# Fitting a minibinder to an SRPBCC domain-containing protein

A tyrosine on one of the target's helices marks this site, its ring offering a nonpolar face and a hydroxyl group among many charged neighbours. The target is an SRPBCC domain-containing protein from the FCB group of bacteria, possibly a single domain of it, and the binder has 64 residues. Every verdict on binding comes from a prediction, and the structures are likewise computed rather than measured.

Target sequence: MPAIRHLLTINAPPERIYKALTEEDGLQSWWTVGAKTRPNVGSKATFDFGSHFHNEMRIDDLRPVDRVVWTCVDGDEEWIGTHYSFELTRVPGGTELRFAHTNWQGETDFFATCSYNWAYYLSSLKEYCEKGEGRPYTGN

Starting design: NEFDDLLRATVQLTKADGEYFAIVTLETKDGDFVAVVEEPSGRVAVVKAIARAIRYYREARAEQ

Predicted starting complex, target first:
């Protein structure tokens, strides 16, 4: 099964990164202002990118302060049934973030576009955690 | 009582990068509720994290 994978270091404690990945106001600060979530396993979260993209995710794993896993349960046909995960490892000077978006059916043009967009938003997460300002989707 | 399905509550407090992080986990029969709060004061971080975790729990129960 194809997977999108990214590996980066964020110069912030894993607690801050975990908070940014799970709290609604965190997700709204680096990813989309249209994020709506409550961090409990089994609950649904929605991520709205205006008329361009909308999806519902189920939280499958919350392991403070080292792991968050989501599964797409509704939205774009290619995303449904895929998982994306954030694994955090404490390293000297910060945190290693291992990102994966797995269980794709194929390496389509949308798969490639999502790989690029994930890199963009993971850098947004990095800036949010390090400097307090991310670059979320705002609908402008 | 309103917490009849609560199995365990844990509070973890750490300090990093000049801030306190309070992590509260409410373990229930139907899953876990986790709140993380970052504050300059450890006491404030803990109080806010407990309140936030309870709010998450109550909101989830109200939807059922």
């Amino acid at each position: 099964m194809p997977a999108i994978r990214h590996l980066l270091t964020i110069n912030a404690p894993p607690e801050r990164i975990y908070k940014a990945l799970t709290e609604e106001d965190g997700l709204q600060s680096w990813w989309t202002v249209g994020a709506k979530t409550r961090p409990n396993v089994g609950s649904k979260a929605t991520f709205d990118f205006g008329s361009h993209f909308h999806n519902e995710m189920r939280i499958d794993d919350l392991r403070p302060v080292d792991r968050v896993v989501w599964t797409c349960v509704d939205g774009d046909e290619e995303w449904i049934g895929t998982h994306y995960s954030f694994e955090l490892t404490r390293v000297p000077g910060g945190t290693e973030l291992r990102f994966a978006h797995t269980n794709w059916q194929g390496e389509t043009d949308f798969f490639a576009t999502c790989s690029y967009n994930w890199a963009y938003y993971l850098s947004s997460l990095k800036e949010y955690c390090e400097k307090g300002e991310g670059r979320p989707y705002t609908g402008n | 009582n309103e917490f009849d399905d609560l199995l365990r509550a844990t509070v973890q407090l750490t300090k990093a990068d000049g801030e306190y992080f309070a992590i509260v986990t409410l373990e229930t029969k139907d899953g876990d509720f986790v709140a993380v709060v970052e504050e300059p004061s450890g006491r404030v971080a803990v109080v806010k994290a407990i309140a936030r975790a309870i709010r998450y729990y109550r909101e989830a129960r109200a939807e059922q």

The binder's third strand makes backbone hydrogen bonds with target P39 and V41. Its sheet lies against the target helix carrying E15, R16, Y18 and K19, while its own helix meets target E23 and R38. Each mutant is built on, and compared with, the best design so far, called the working design.

## Mutant 1

Q: What does E19->M do on the binder's second strand?

A: Predicted binding is essentially unchanged, and the working design stays. Glutamate and methionine both only graze target R16, so the charge here seems to matter little.

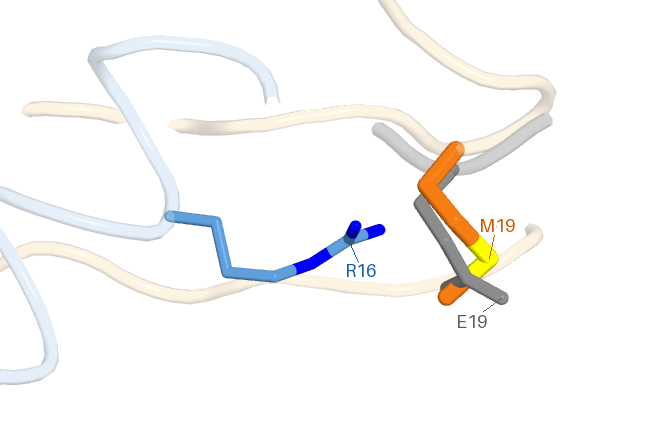
Binder E19->M beside target R16, with the old side chain gray, the new one orange and the target blue. Dashes in these pictures mark polar contacts in a single prediction; the text follows the consensus of the predictions, so the two can differ.

## Mutant 2

Q: How does F21->Y + I23->R fare on the same strand?

A: Predicted affinity falls sharply, and the pair is dropped. Binder F21 rests against target P13, E15 and R16, and binder I23 against target P64 and V65. The mutant cannot be placed reliably, so its contacts are unknown. Added polarity may disrupt this packing, but neither mutation can be blamed alone.

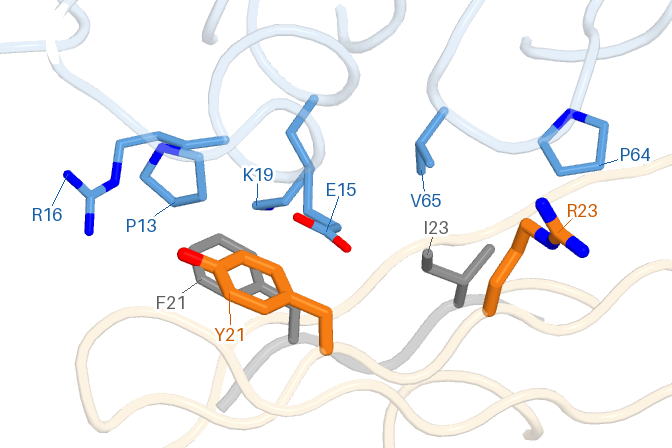
Binder F21->Y + I23->R with target P13, E15, R16, K19, P64 and V65.

## Mutant 3

Q: Does D30->E, in a binder loop, make a difference?

A: Predicted affinity holds about level, so aspartate stays. Both side chains are acidic, and either residue merely brushes target V41.

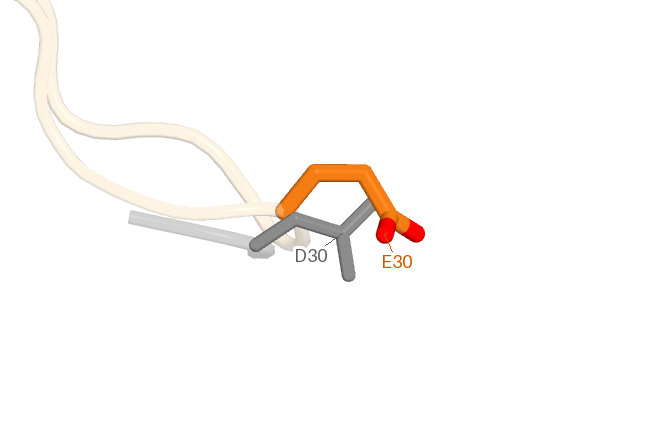
Binder D30->E, with no target residue near enough to draw.

## Mutant 4

Q: What about E19->M + V36->T, on the binder's second and third strands?

A: Predicted affinity rises, and this becomes the working design. Binder M19 still only grazes target R16. Binder T36 keeps valine's contact with target K19 and its backbone hydrogen bond to target E23, but leaves target Y18. Nearby, binder V34 shifts from target P64 to L62, and binder I23 loses target V65. Since E19->M alone is neutral, threonine probably supplies the gain in this setting, although the contacts do not show how.

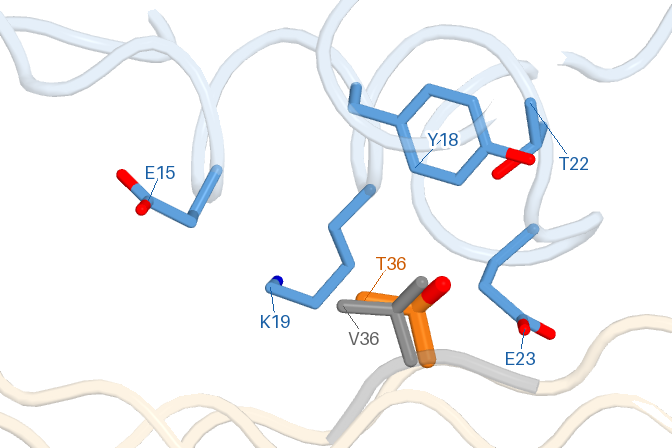
Binder V36->T with target E15, Y18, K19, T22 and E23.

## Mutant 5

Q: What follows from D17->W in a binder loop?

A: Predicted binding is reduced, and aspartate is retained. Binder D17 touches target P13 and forms a salt bridge with target R16. Tryptophan gives up that bridge and spreads over target N11, A12, P13, G93 and G94. Hydrogen bonds from binder T14 to target E15 and binder D32 to target V41 also disappear. The wider contact apparently does not repay these losses.

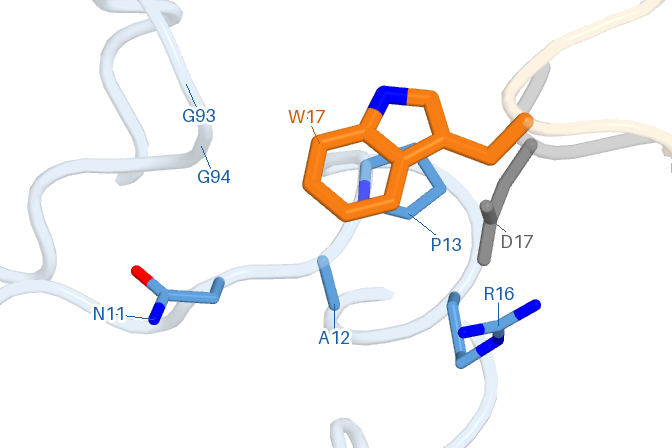
Binder D17->W with target N11, A12, P13, R16, G93 and G94.

## Mutant 6

Q: On the binder's helix, what is the effect of Y56->R?

A: There is little change in predicted affinity, and tyrosine stays. Binder Y56 hydrogen-bonds to target E23 and lies against target E23, R38 and P39. Arginine keeps the proline contact and forms a salt bridge with target E23, while binder E38 loses its bridge to target K19. Gains and losses may roughly cancel.

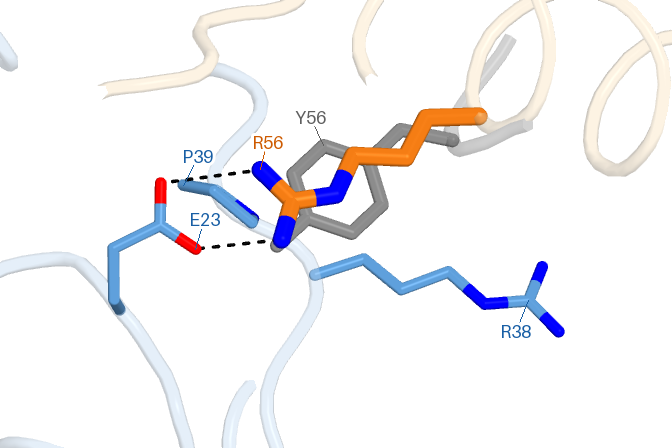
Binder Y56->R with target E23, R38 and P39.

## Mutant 7

Q: What happens with F33->Y + Y56->I, spanning the binder's third strand and helix?

A: Predicted binding is greatly reduced, so neither is kept. Beforehand, binder F33 touches target N40, and binder Y56 hydrogen-bonds to target E23. Isoleucine cannot make that bond, but the mutant yields no trustworthy model of the complex, and the two effects cannot be separated.

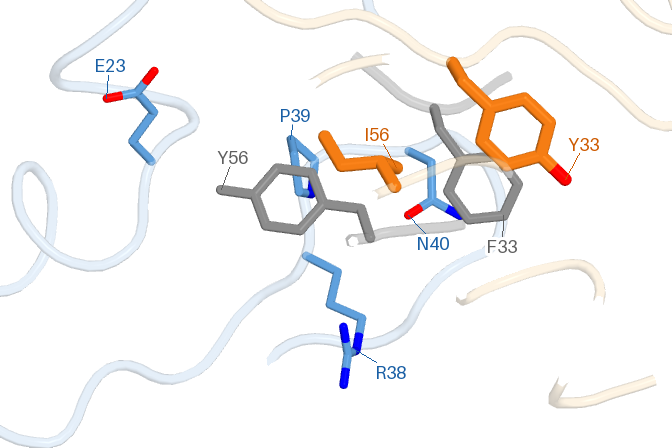
Binder F33->Y + Y56->I with target E23, R38, P39 and N40.

## Mutant 8

Q: How does the binder's third strand take V34->Q?

A: Predicted binding is improved, and glutamine joins the working design. Binder V34 touches target Y18 and L62 and pairs its backbone with target P39. Glutamine preserves that pairing and the tyrosine contact, adding hydrogen bonds to target Y18 and the backbone of target L62. Its longer, amide-tipped side chain can satisfy polar groups that valine cannot, which probably outweighs the lost backbone bond between binder D32 and target V41.

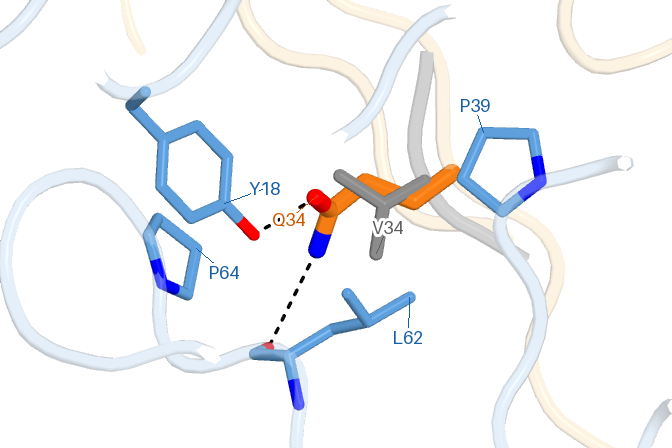
Binder V34->Q with target Y18, P39, L62 and P64.

## Mutant 9

Q: Two residues along, what does T36->Y bring?

A: A steep fall in predicted affinity leaves threonine in place. Tyrosine retains threonine's links to target K19 and E23 and also reaches target E15, Y18 and V65. However, binder T14 loses its hydrogen bond to target E15, and binder I23 loses target Y18. The large ring may crowd its neighbours out of position.

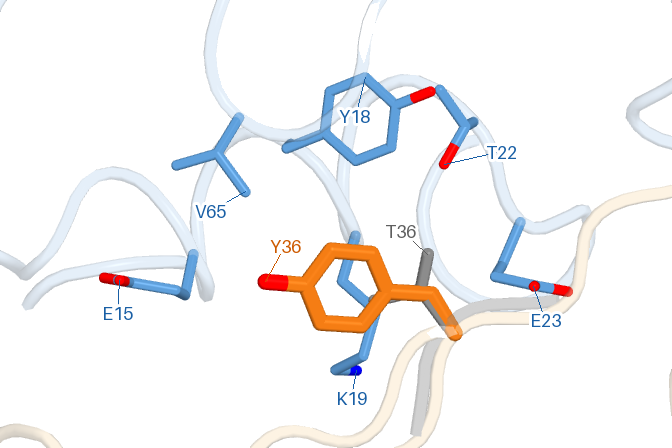
Binder T36->Y with target E15, Y18, K19, T22, E23 and V65.

## Mutant 10

Q: With binder Q34 now present, how does Y56->R fare?

A: Predicted affinity falls, and the mutation is set aside. Arginine again replaces the hydrogen bond to target E23 with a salt bridge and keeps target P39. Both it and binder E59 lose their packing against target R38, which may explain the cost. A mutation that is neutral in one background need not be so in another.

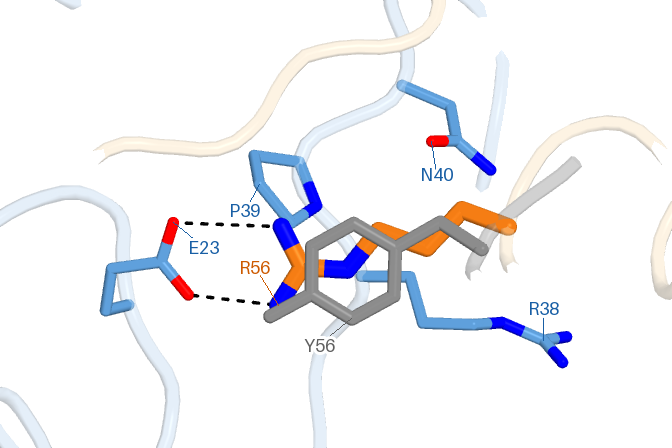
Binder Y56->R with target E23, R38, P39 and N40.

## Mutant 11

Q: What comes of T36->V + E63->R, on the binder's third strand and helix?

A: Predicted binding is about the same, and the working design stands. Valine regains target Y18 while keeping threonine's contacts. Binder R63 has no lasting partner, whereas E63 forms a salt bridge with target R38. Either both effects are small or they offset each other, so threonine's advantage over valine is uncertain here.

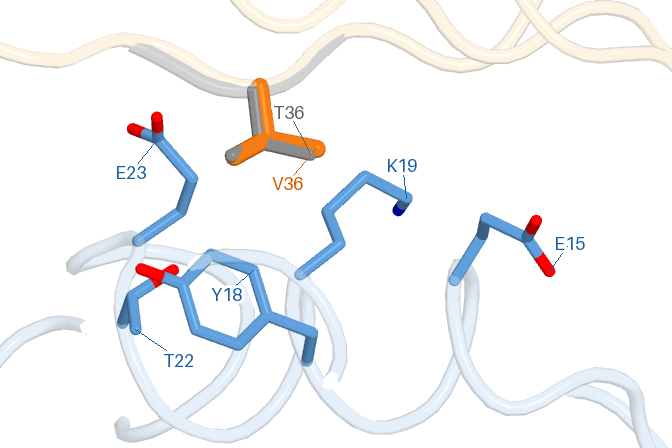
Binder T36->V with target E15, Y18, K19, T22 and E23.

## Mutant 12

Q: Back on the binder's second strand, what does I23->W do?

A: It reduces predicted binding and is not kept. Binder I23 sits against target Y18 and P64, and tryptophan adds target E15 and V65. These contacts alone do not explain the decline, though a compact hydrophobic side chain may fit the space more comfortably.

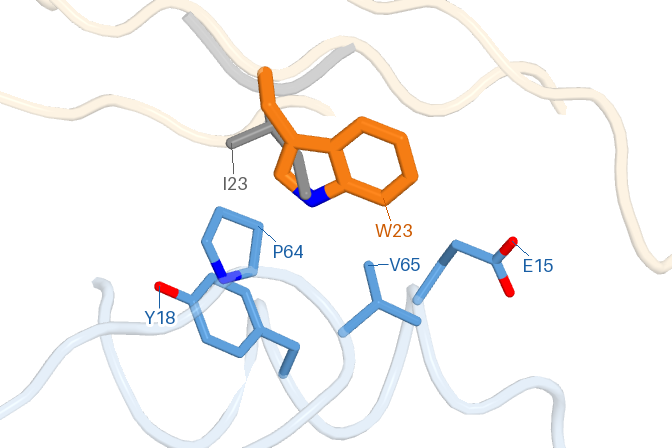
Binder I23->W with target E15, Y18, P64 and V65.

## Mutant 13

Q: What is the result of Q34->R + E38->Q on the binder's third strand?

A: Predicted affinity falls a long way, and both are discarded. Binder R34 still bonds to the backbone of target L62 and touches target P64, but loses the hydrogen bonds to target Y18 and P39. Binder Q38 trades salt bridges with target R16 and K19 for a hydrogen bond to that arginine. Either loss could matter, and this pair cannot tell them apart.

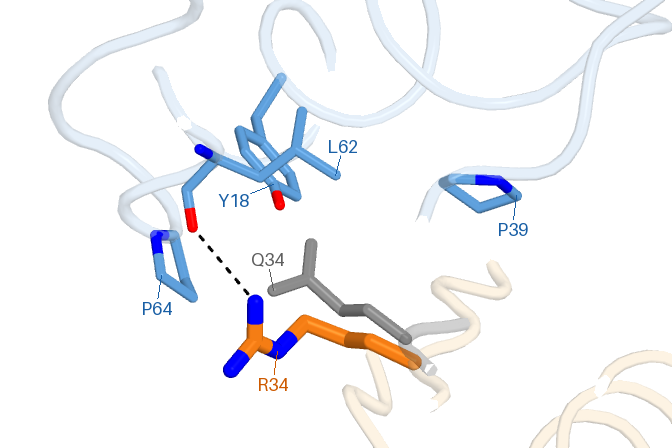
Binder Q34->R with target Y18, P39, L62 and P64.

## Mutant 14

Q: On the same strand, what does F33->I change?

A: Predicted affinity rises, making this the working design. Like phenylalanine, isoleucine leans on target N40. Binder D32 regains its backbone bond to target V41, and binder Q34 settles against target L62, although binder T14 loses its hydrogen bond to target E15. Beta-branched residues suit strands, so isoleucine may help align this one with the target loop.

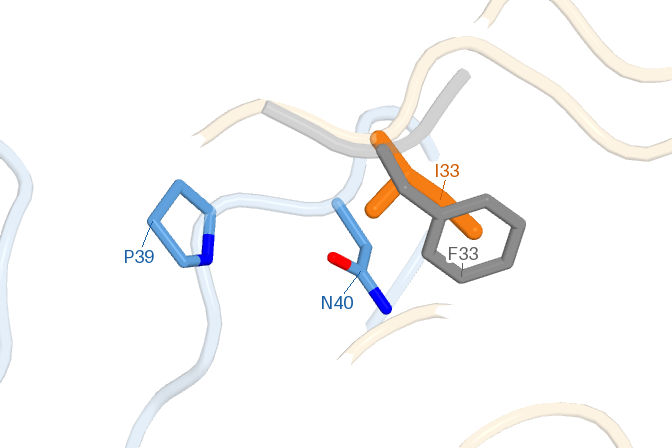
Binder F33->I with target P39 and N40.

## Mutant 15

Q: How about Q12->M on the binder's first strand?

A: Predicted affinity hardly moves, so glutamine remains. Methionine turns a glancing approach to target P64 into a packing contact, and binder T14 recovers its hydrogen bond to target E15. Neither appears to add much.

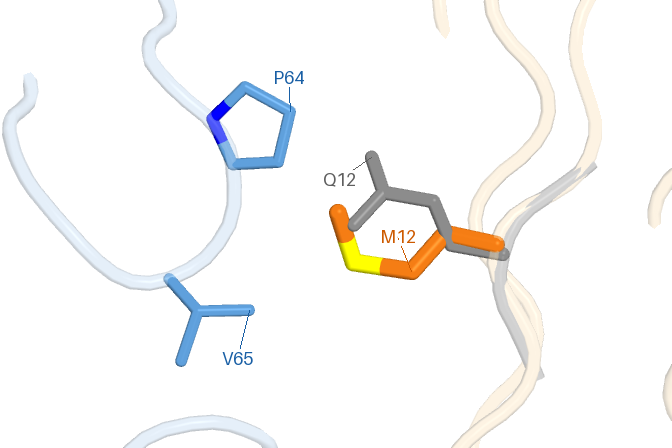
Binder Q12->M with target P64 and V65.

## Mutant 16

Q: What does E38->F do on the binder's third strand?

A: Predicted binding is strongly reduced, and glutamate stays. Phenylalanine lies against target R16 but cannot replace the salt bridges with target R16 and K19. Binder F21 also slips from target P13 and R16 toward V65. Lost charge pairing and disturbed packing are the likely causes.

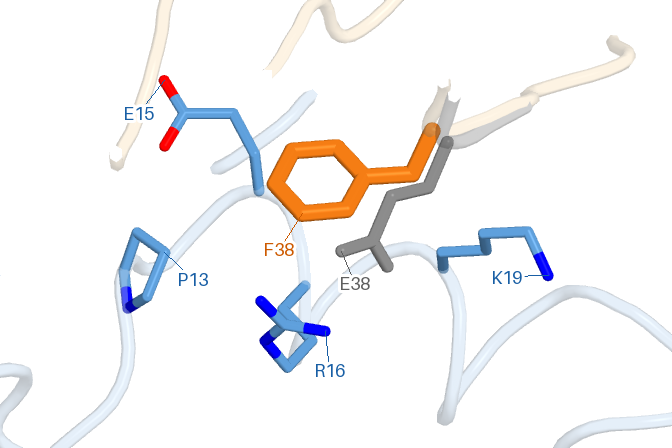
Binder E38->F with target P13, E15, R16 and K19.

## What this target wants

The best design overall is mutant 14, which carries E19->M + F33->I + V34->Q + V36->T. Its predicted binding is greatly improved over the start, and its interface is modelled with confidence.

Final design: NEFDDLLRATVQLTKADGMYFAIVTLETKDGDIQATVEEPSGRVAVVKAIARAIRYYREARAEQ

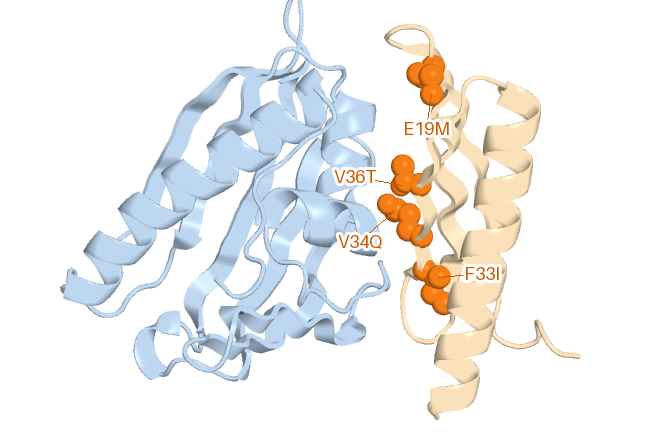
The final complex, with the target pale blue, the binder pale orange and side chains that differ from the start as orange spheres.

The predictions favor a binder whose third strand pairs with the backbone of target P39 and V41. Along that strand they prefer isoleucine to phenylalanine at 33, with glutamine at 34 to hydrogen-bond with target Y18 and L62. They also favor a small residue such as threonine at binder position 36, and an acid at 38 facing target R16 and K19.

Around this strand, the favored design keeps binder D17 paired with target R16, binder F21 against target P13, and compact, hydrophobic binder I23 against target Y18 and P64. On the binder's helix, tyrosine at 56 is a safer choice than arginine for meeting target E23 and R38. Binder positions 12, 19 and 30 appear indifferent to the mutations tried.

The predictions argue against bulky aromatics at binder positions 17, 23, 36 and 38, even where the larger side chain touches more of the target.